# Fitting a minibinder to a Flammeovirga acyltransferase domain

A tyrosine sits midway along a greasy helix of the target, with phenylalanines, an isoleucine and a leucine for neighbours. The target is an acyltransferase MbtK/IucB-like conserved domain-containing protein from Flammeovirga sp. SJP92, and the design facing it is a 65-residue minibinder. Every structure and binding outcome here is computed, not measured.

Target sequence: MVEFYYAPKDRVGQHYDAKIGDYGFHILAGPKEMVISQFTTHIFVYLLTFLFQQEEVERVVVEPDVNNEKIHVLNKRAGFIYDKKIEFEEKTAFLAFNNRSSFQKALDNIQLP

Starting binder: MTRREKDAEYLKLIARLYNFVKSEGGPEALEKFEELMKENPDMPPQEMFLELIQLFVDVYFGEDQ

Predicted structure:
């Protein structure tokens, strides 16, 4: 399941200078069974397409566990730019951002059917 | 953008996702796609696109079937 959140009101907003247009999401089940493929890459791209269709979304933030190697591949394919490590009580995460410009550049490199 | 233009944009995205699922998702994924569409004939296109994304994230990004 995907949960969308408003970064300034989420705990992630305490780890950076959160802006009014910053929104994020969590994939609650995690990609433990996930295989990096054209199919899973496209589903992830469609998720971001939905977010960037919302006019209030200026920047998307994610904080994946540093150990989740597969999600980092998908995030980078989708145009996320990794900033820094942040510490939560239960995990060390990367902080990463995406916007319409970096997402469009990523789409230019991905062949959608 | 008008509601009609927004709906048309999401219907186009739904059609692209359908073609992608048909070619790359396999028969089970296609069946799930078609069932969700059939069960929700009056759902606005924007909501339908999100529900389709949620469906495939649940199937492919973490939960055992």
């Amino acid at each position: 399941m995907v949960e969308f959140y408003y970064a300034p009101k989420d705990r992630v907003g305490q780890h950076y200078d959160a802006k009014i247009g910053d929104y994020g999401f969590h994939i609650l089940a995690g990609p433990k069974e996930m295989v990096i493929s054209q199919f899973t890459t496209h589903i992830f791209v469609y998720l971001l397409t939905f977010l960037f269709q919302q006019e209030e979304v200026e920047r998307v933030v994610v904080e994946p566990d540093v150990n989740n190697e597969k999600i980092h591949v998908l995030n980078k394919r989708a145009g996320f730019i990794y900033d820094k490590k942040i510490e939560f009580e239960e995990k060390t995460a990367f902080l990463a951002f995406n916007n319409r410009s970096s997402f469009q550049k990523a789409l230019d490199n991905i062949q959608l059917p | 953008m008008t509601r009609r233009e927004k709906d048309a944009e999401y219907l186009k995205l739904i059609a692209r996702l359908y073609n992608f699922v048909k070619s790359e998702g396999g028969p089970e994924a296609l069946e799930k796609f078609e069932e969700l569409m059939k069960e929700n004939p009056d759902m606005p296109p924007q909501e339908m696109f999100l529900e389709l994304i949620q469906l495939f994230v649940d199937v492919y990004f973490g939960e055992d079937q």

That tyrosine is target Y46. The binder lays its first and third helices against the helix carrying it, while its tail loop reaches toward target I27 and M34. Each candidate makes one or more substitutions in the incumbent, the best design so far.

## The helix faces and the tail

Q: Imagine the starting binder with L17F and Y60F. How would its affinity compare?

A: Predicted affinity is comparable, so the incumbent stays. Binder F17 keeps the leucine's contact with target Y46 and adds I43. Binder F60 rests on target F39 as the tyrosine did, suggesting that the hydroxyl is dispensable.

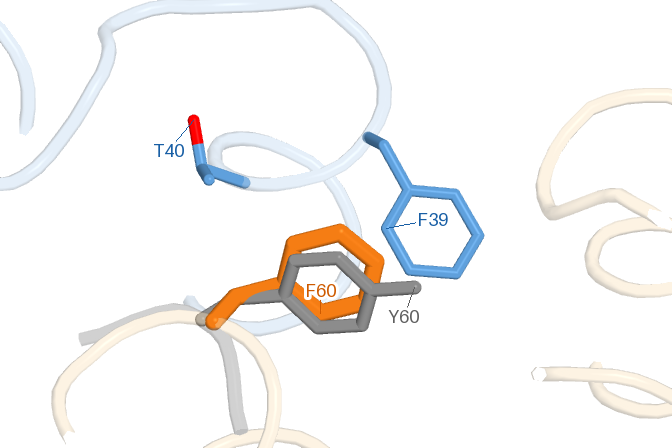
Y60F beside target F39 and T40, with the old side chain gray, the new one orange and target residues blue. Here and below, any dashes link polar atoms that lie close in one sampled model; the text goes by what most predictions agree on, which may be fewer bonds.

Q: Does F61L make this a better binder?

A: No, it is predicted to be far worse. Binder F61, in the tail, fills a pocket lined by target I27, M34, T40, I43, F44 and L74. Leucine keeps only M34 and I43, picks up A29, and the binder shifts. A shorter, branched side chain probably cannot reach deep enough.

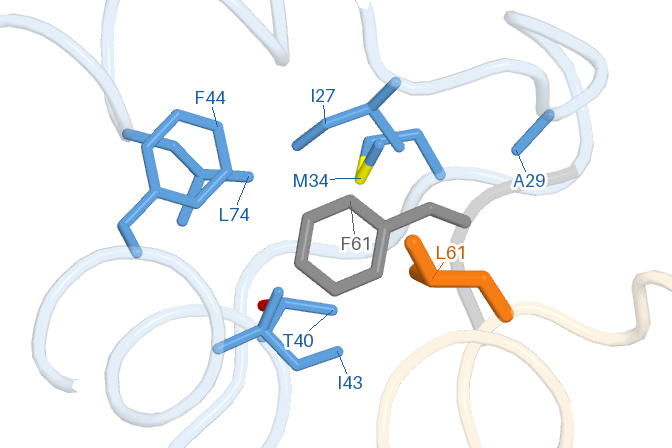
F61L among target I27, M34, I43, F44 and L74.

Q: Would Q46L with D64R improve, impair or maintain binding?

A: It likely impairs binding severely, and the model cannot place the binder reliably. Leucine cannot make the hydrogen bond from binder Q46 to target Q54. Arginine should relieve the repulsion between binder D64 and target E33, but without a trustworthy structure neither effect can be judged.

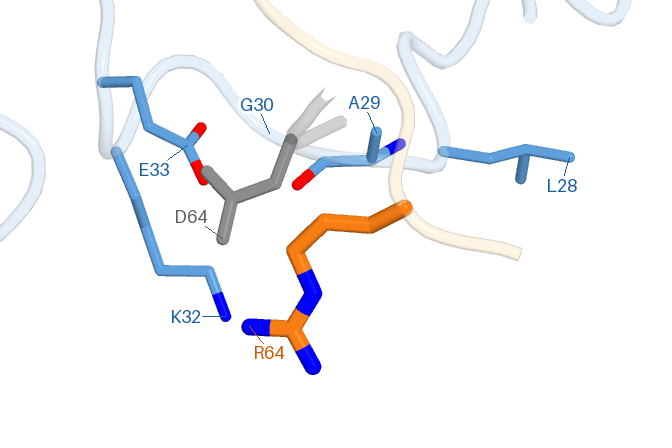
D64R near target K32 and E33, with the variant laid onto the earlier design's pose.

Q: Does Y10L do anything to binding?

A: Yes, it is predicted to weaken it greatly. Binder Y10, on the first helix, lies against target F50 and Q53 and hydrogen-bonds to Q54. Leucine retains only Q53, and binder Q46 also loses its bond to target Q54. New contacts from binder K6, including a salt bridge to target E55, apparently cannot compensate.

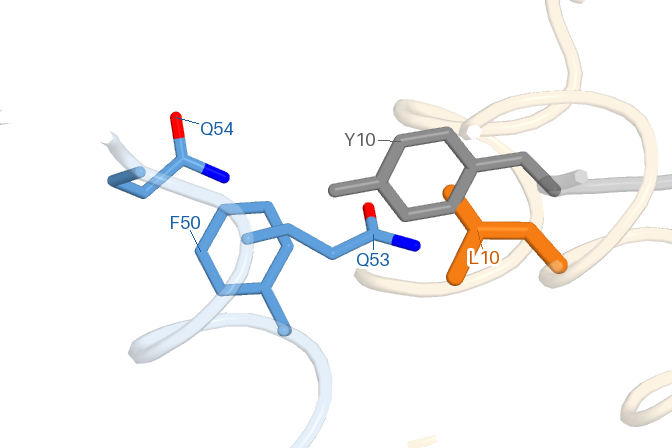
Y10L beside target F50, Q53 and Q54.

Q: What do Q54Y, F56L and F61M together do to binding?

A: They sharply impair predicted binding. Binder Y54 touches target V2 and F4 but gives up the glutamine's hydrogen bond to the V2 backbone. Binder L56 still meets target I43, while M61 loses target I27 and L74. Any of the three could contribute.

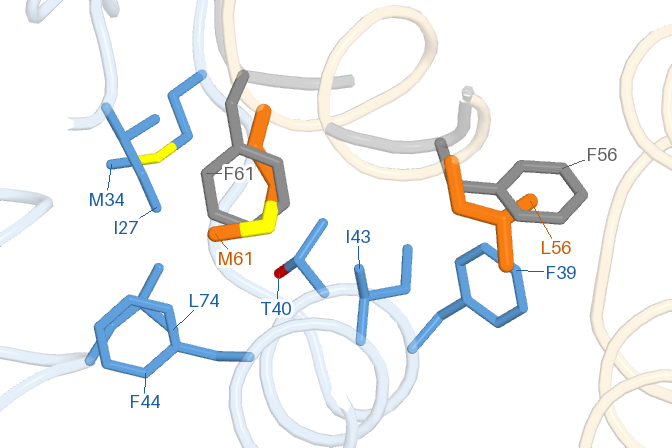
F61M and F56L with target I27, M34, F39, I43 and L74.

Q: How does a variant with L13M, F20Y and F61V bind?

A: Far more weakly, by prediction, with no dependable placement. In the incumbent, binder L13 touches target T49, and binder F20 meets target F39, H42 and P113. Valine at 61 is shorter even than leucine, making an underfilled pocket a plausible but unproven cause.

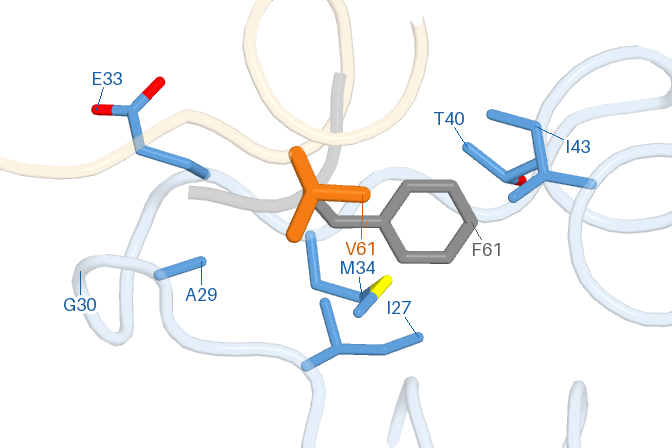
F61V near target I27, M34, T40 and I43.

Q: Suppose the binder carries V59M, F61M and E63R. How would its affinity compare?

A: Predicted affinity is higher, and all three pass into a new incumbent. Binder M59 grazes target P31, where valine had no steady contact. Binder M61 touches fewer residues than phenylalanine but reaches target I27, M34, F44 and L74. Binder R63 adds target L28 to its A29 contact, and binder D64 gains a backbone hydrogen bond with target I27. A better-seated tail may explain the gain, though no single substitution can claim it.

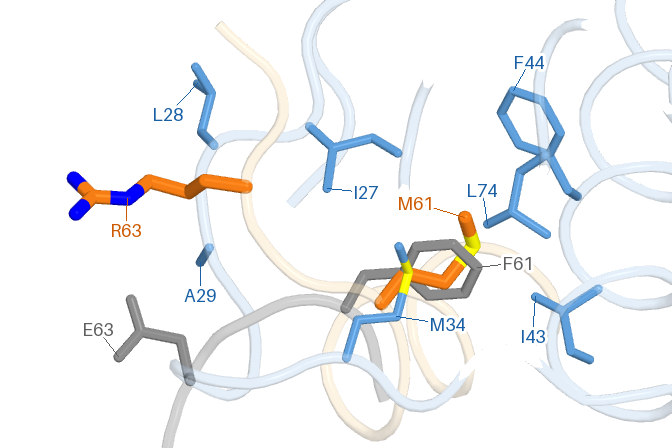
F61M and E63R with target I27, L28, A29, M34, F44 and L74.

## Around the target's central helix

Q: Do R16Q and L17F make a better binder?

A: Yes, the prediction improves, and both join the incumbent. Binder R16 only brushed target Y46, whereas Q16 hydrogen-bonds to it through its own backbone. Binder F17 keeps the Y46 contact, and binder F20 gains one. Closer wrapping of the tyrosine may be the reason. L17F brought no gain alongside Y60F, so its share is uncertain.

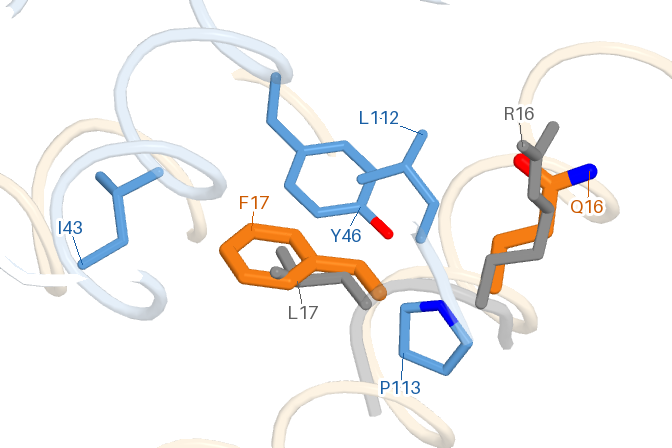
L17F and R16Q around target I43, Y46 and P113.

Q: Is D64Q likely to improve, impair or maintain binding?

A: It likely maintains it, and is not kept. Neither side chain holds the target steadily in these models, so the tail's charge here seems to matter little. Binder M61 loses touch with target T40 and L74 at no evident cost.

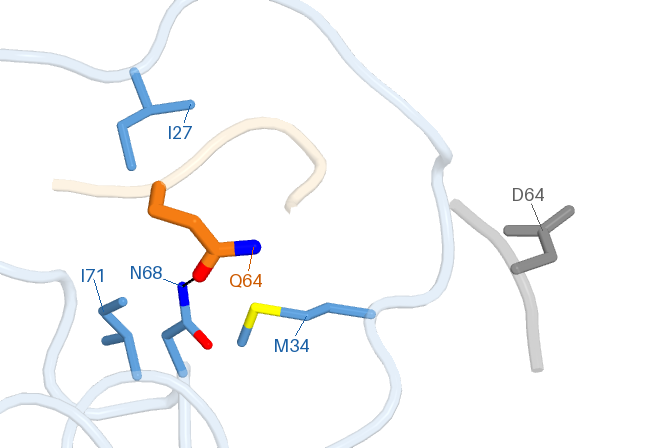
D64Q near target I27, N68 and I71, with the old binder laid onto the new pose.

Q: Do Q46S, V57W and R63E have any effect on binding?

A: Yes, predicted binding weakens drastically. Binder S46 loses the hydrogen bond to target Q54, and binder E63 only skims target L28 and A29. Binder W57 extends beyond target V2 and I27 to F44 and L47, but the pose shifts, and binder Q16 and F20 let go of target Y46. The bulky ring may be levering the helices out of place, though the lost bond could also matter.

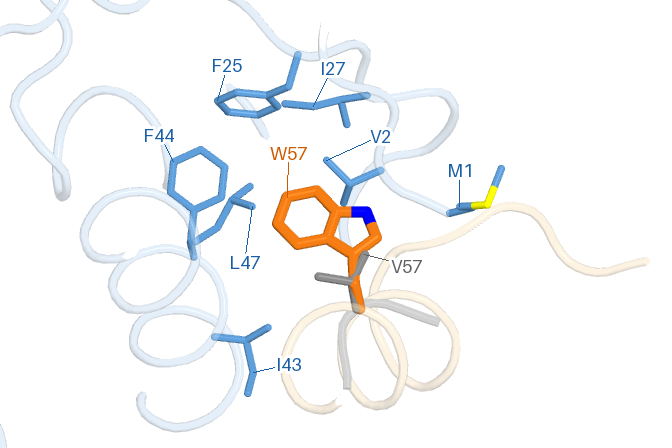
V57W among target V2, I27, F44 and L47.

Q: What does Q46R with M61F do to binding?

A: It leaves predicted binding about the same, so the incumbent holds. Binder R46 preserves the hydrogen bond to target Q54 and leans on F50. Binder F61 matches the methionine's contacts and adds target I43. The pocket appears to accept either residue.

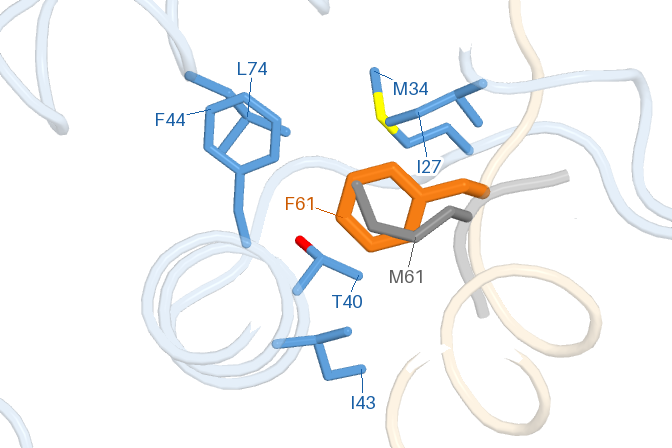
M61F among target I27, M34, I43, F44 and L74.

Q: How does the F20T variant bind compared with the incumbent?

A: It is predicted to bind more tightly and becomes the incumbent. Threonine on the first helix keeps the ring's contacts with target F39, H42, Y46 and P113, and adds a hydrogen bond to Y46. Binder V21 now reaches target F39, and binder E24 hydrogen-bonds to target Q38. The smaller, polar side chain probably lets the helix settle closer.

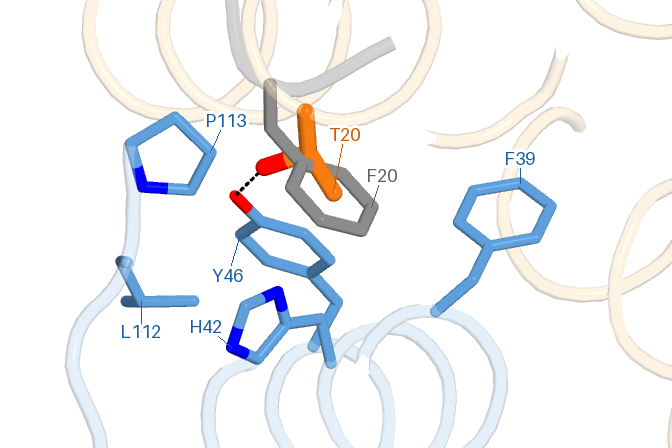
F20T with target F39, H42, Y46 and P113.

## The tail and the edges of the site

Q: Picture the incumbent with R63D and D64S. How would affinity compare?

A: It is expected to be roughly unchanged, and neither is adopted. Where binder R63 rested on target A29, D63 touches L28 and hydrogen-bonds to the A29 and G30 backbone and to N68. Binder S64 keeps its backbone bond with target I27 and adds an I71 contact. The new bonds may merely replace bonds to water.

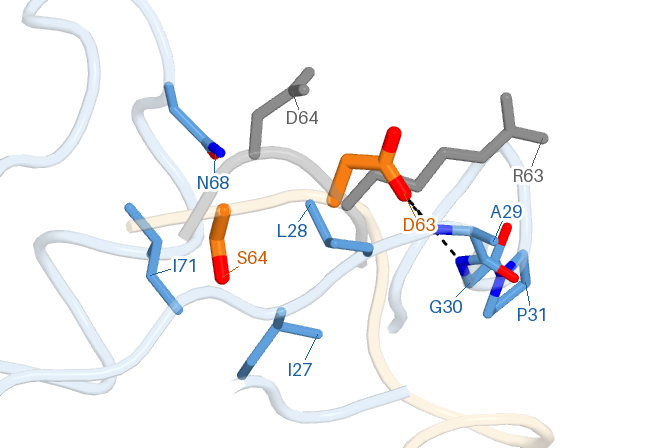
R63D and D64S near target I27, A29, G30, N68 and I71.

Q: Do Q16S and R63D make the binder better?

A: No, the prediction is no different, so they are dropped. Binder S16 retains the backbone bond to target Y46 and adds another hydrogen bond to it. Binder D63 now only brushes target I27, L28, G30 and N68, which suggests that its hydrogen bonds are easily lost.

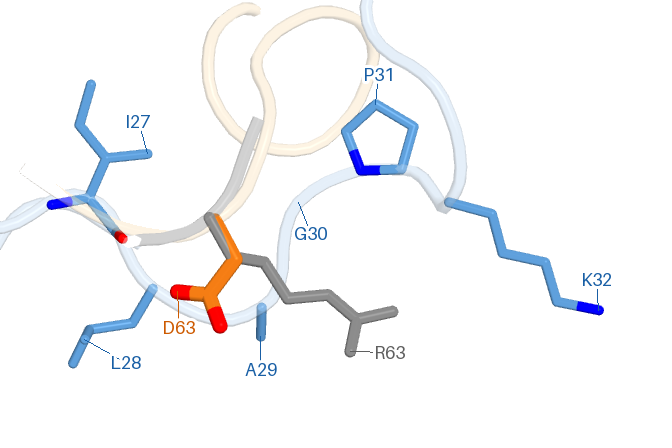
R63D beside target I27, L28, A29 and G30.

Q: Would E24N with Y60H improve, impair or maintain binding?

A: It likely maintains binding, and the incumbent stands. Binder N24 loses the glutamate's hydrogen bonds to target Q38 and H42, keeping only an F39 contact. Binder H60 meets target F39 and I43 as tyrosine did. Those bonds look optional, and a smaller ring seems sufficient at 60.

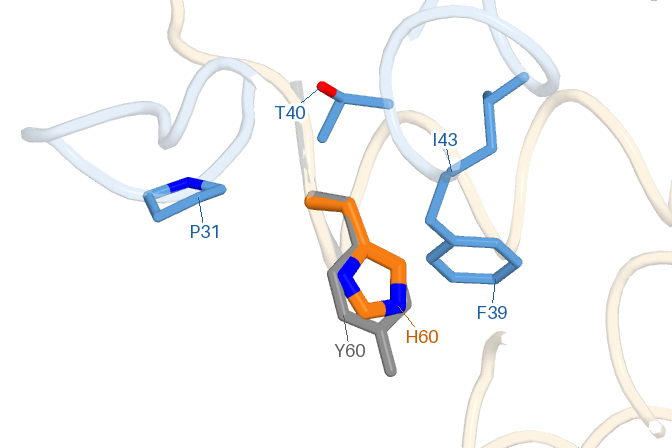
Y60H beside target F39 and I43.

Q: Does Q16K do anything to binding?

A: Not really: it is predicted to be neutral and is set aside. Binder K16 lies along target Y46 and keeps the glutamine's backbone hydrogen bond. Glutamine, serine and lysine all make that bond, which may be why they behave alike.

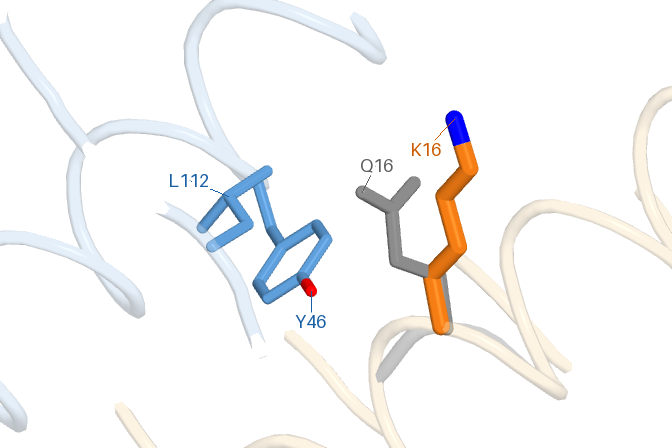
Q16K beside target Y46 and L112.

Q: What do Y10F and S23T do to binding?

A: Predicted binding is essentially unchanged, and neither is kept. Binder F10 gives up the hydrogen bond to target Q54 but lies against F50 and Q53. Binder T23 rests on target P113, which serine only grazed. Set beside Y10L, this suggests that the ring at 10 matters more than the hydroxyl.

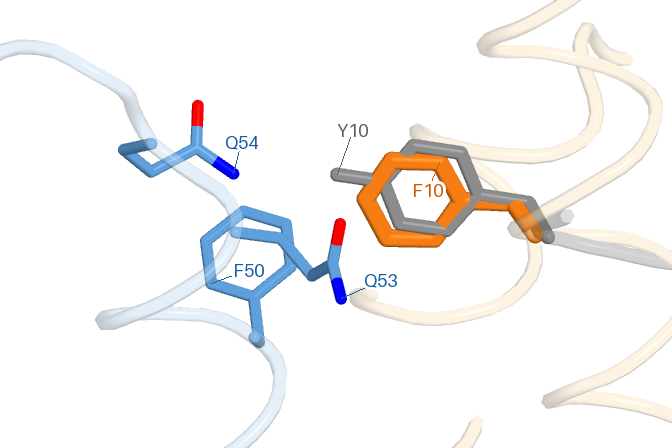
Y10F with target F50, Q53 and Q54.

Q: How does a variant with F17P and L50M bind?

A: Much more weakly, by prediction, and its position on the target is unreliable. Binder F17 covered target Y46, while binder L50 sat against target F4 and F50. Proline lacks the backbone NH that a helix needs, so it is the likelier culprit, though the methionine is not tested alone.

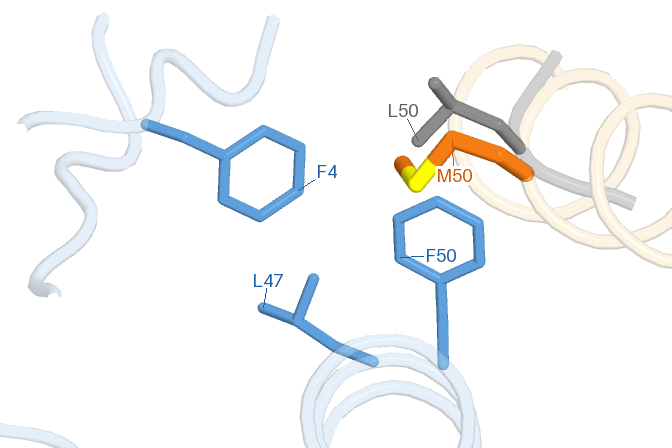
L50M near target F4, L47 and F50.

Q: Imagine the incumbent with F56M and R63E. How would its affinity compare?

A: Predicted affinity is comparable, so the incumbent remains. Binder M56 keeps target I43 but loses F39. Binder E63 trades arginine's contact with target A29 for glancing touches along that loop. Reversing the charge again does little, so position 63 appears permissive.

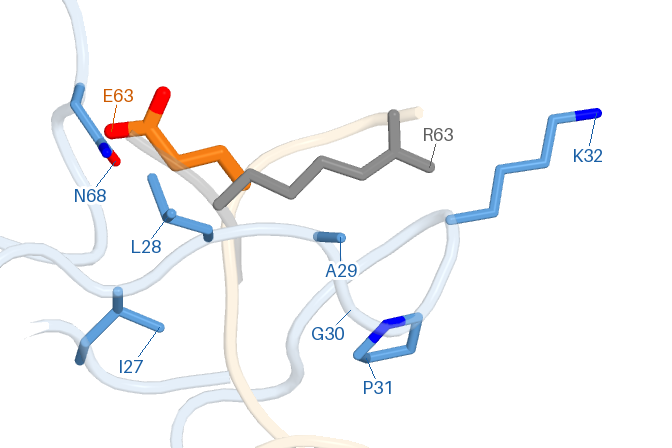
R63E near target I27, A29, G30, P31 and N68.

## The whole interface

The best design carries R16Q, L17F, F20T, V59M, F61M and E63R. It is predicted to bind far better than the start, and its interface is modelled with confidence.

Final binder: MTRREKDAEYLKLIAQFYNTVKSEGGPEALEKFEELMKENPDMPPQEMFLELIQLFVDMYMGRDQ

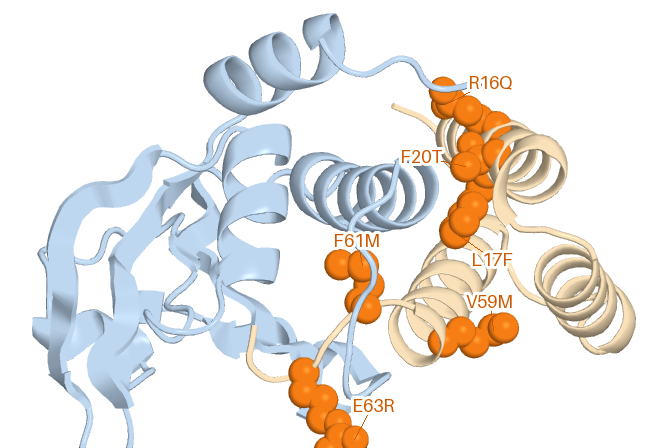
The final complex, with the target pale blue, the binder pale orange and the side chains that differ from the start as orange spheres.

The predictions favor a binder that wraps target Y46: a hydrophobic side chain at binder 17, a backbone hydrogen bond from 16, and a small, hydrogen-bonding threonine at 20. Binder F49, L50, I53 and V57 supply a greasy third-helix face that runs across target Y46, L47, F50, F4 and V2.

Two further anchors stand out. Binder 61 needs phenylalanine or methionine to reach into the pocket of target I27, M34 and F44, and binder 10 needs an aromatic ring beside target Q53. Hydrogen bonds from binder 46 to target Q54, and from binder 54 to the target V2 backbone, look worth keeping, although the substitutions that remove them always come with others. Binder 16, 24, 60, 63 and 64 tolerate variety.

The predictions argue most directly against leucine at binder 10 or 61. On less certain evidence from combined substitutions, they also disfavor valine at 61, tryptophan at 57 and proline within the first helix.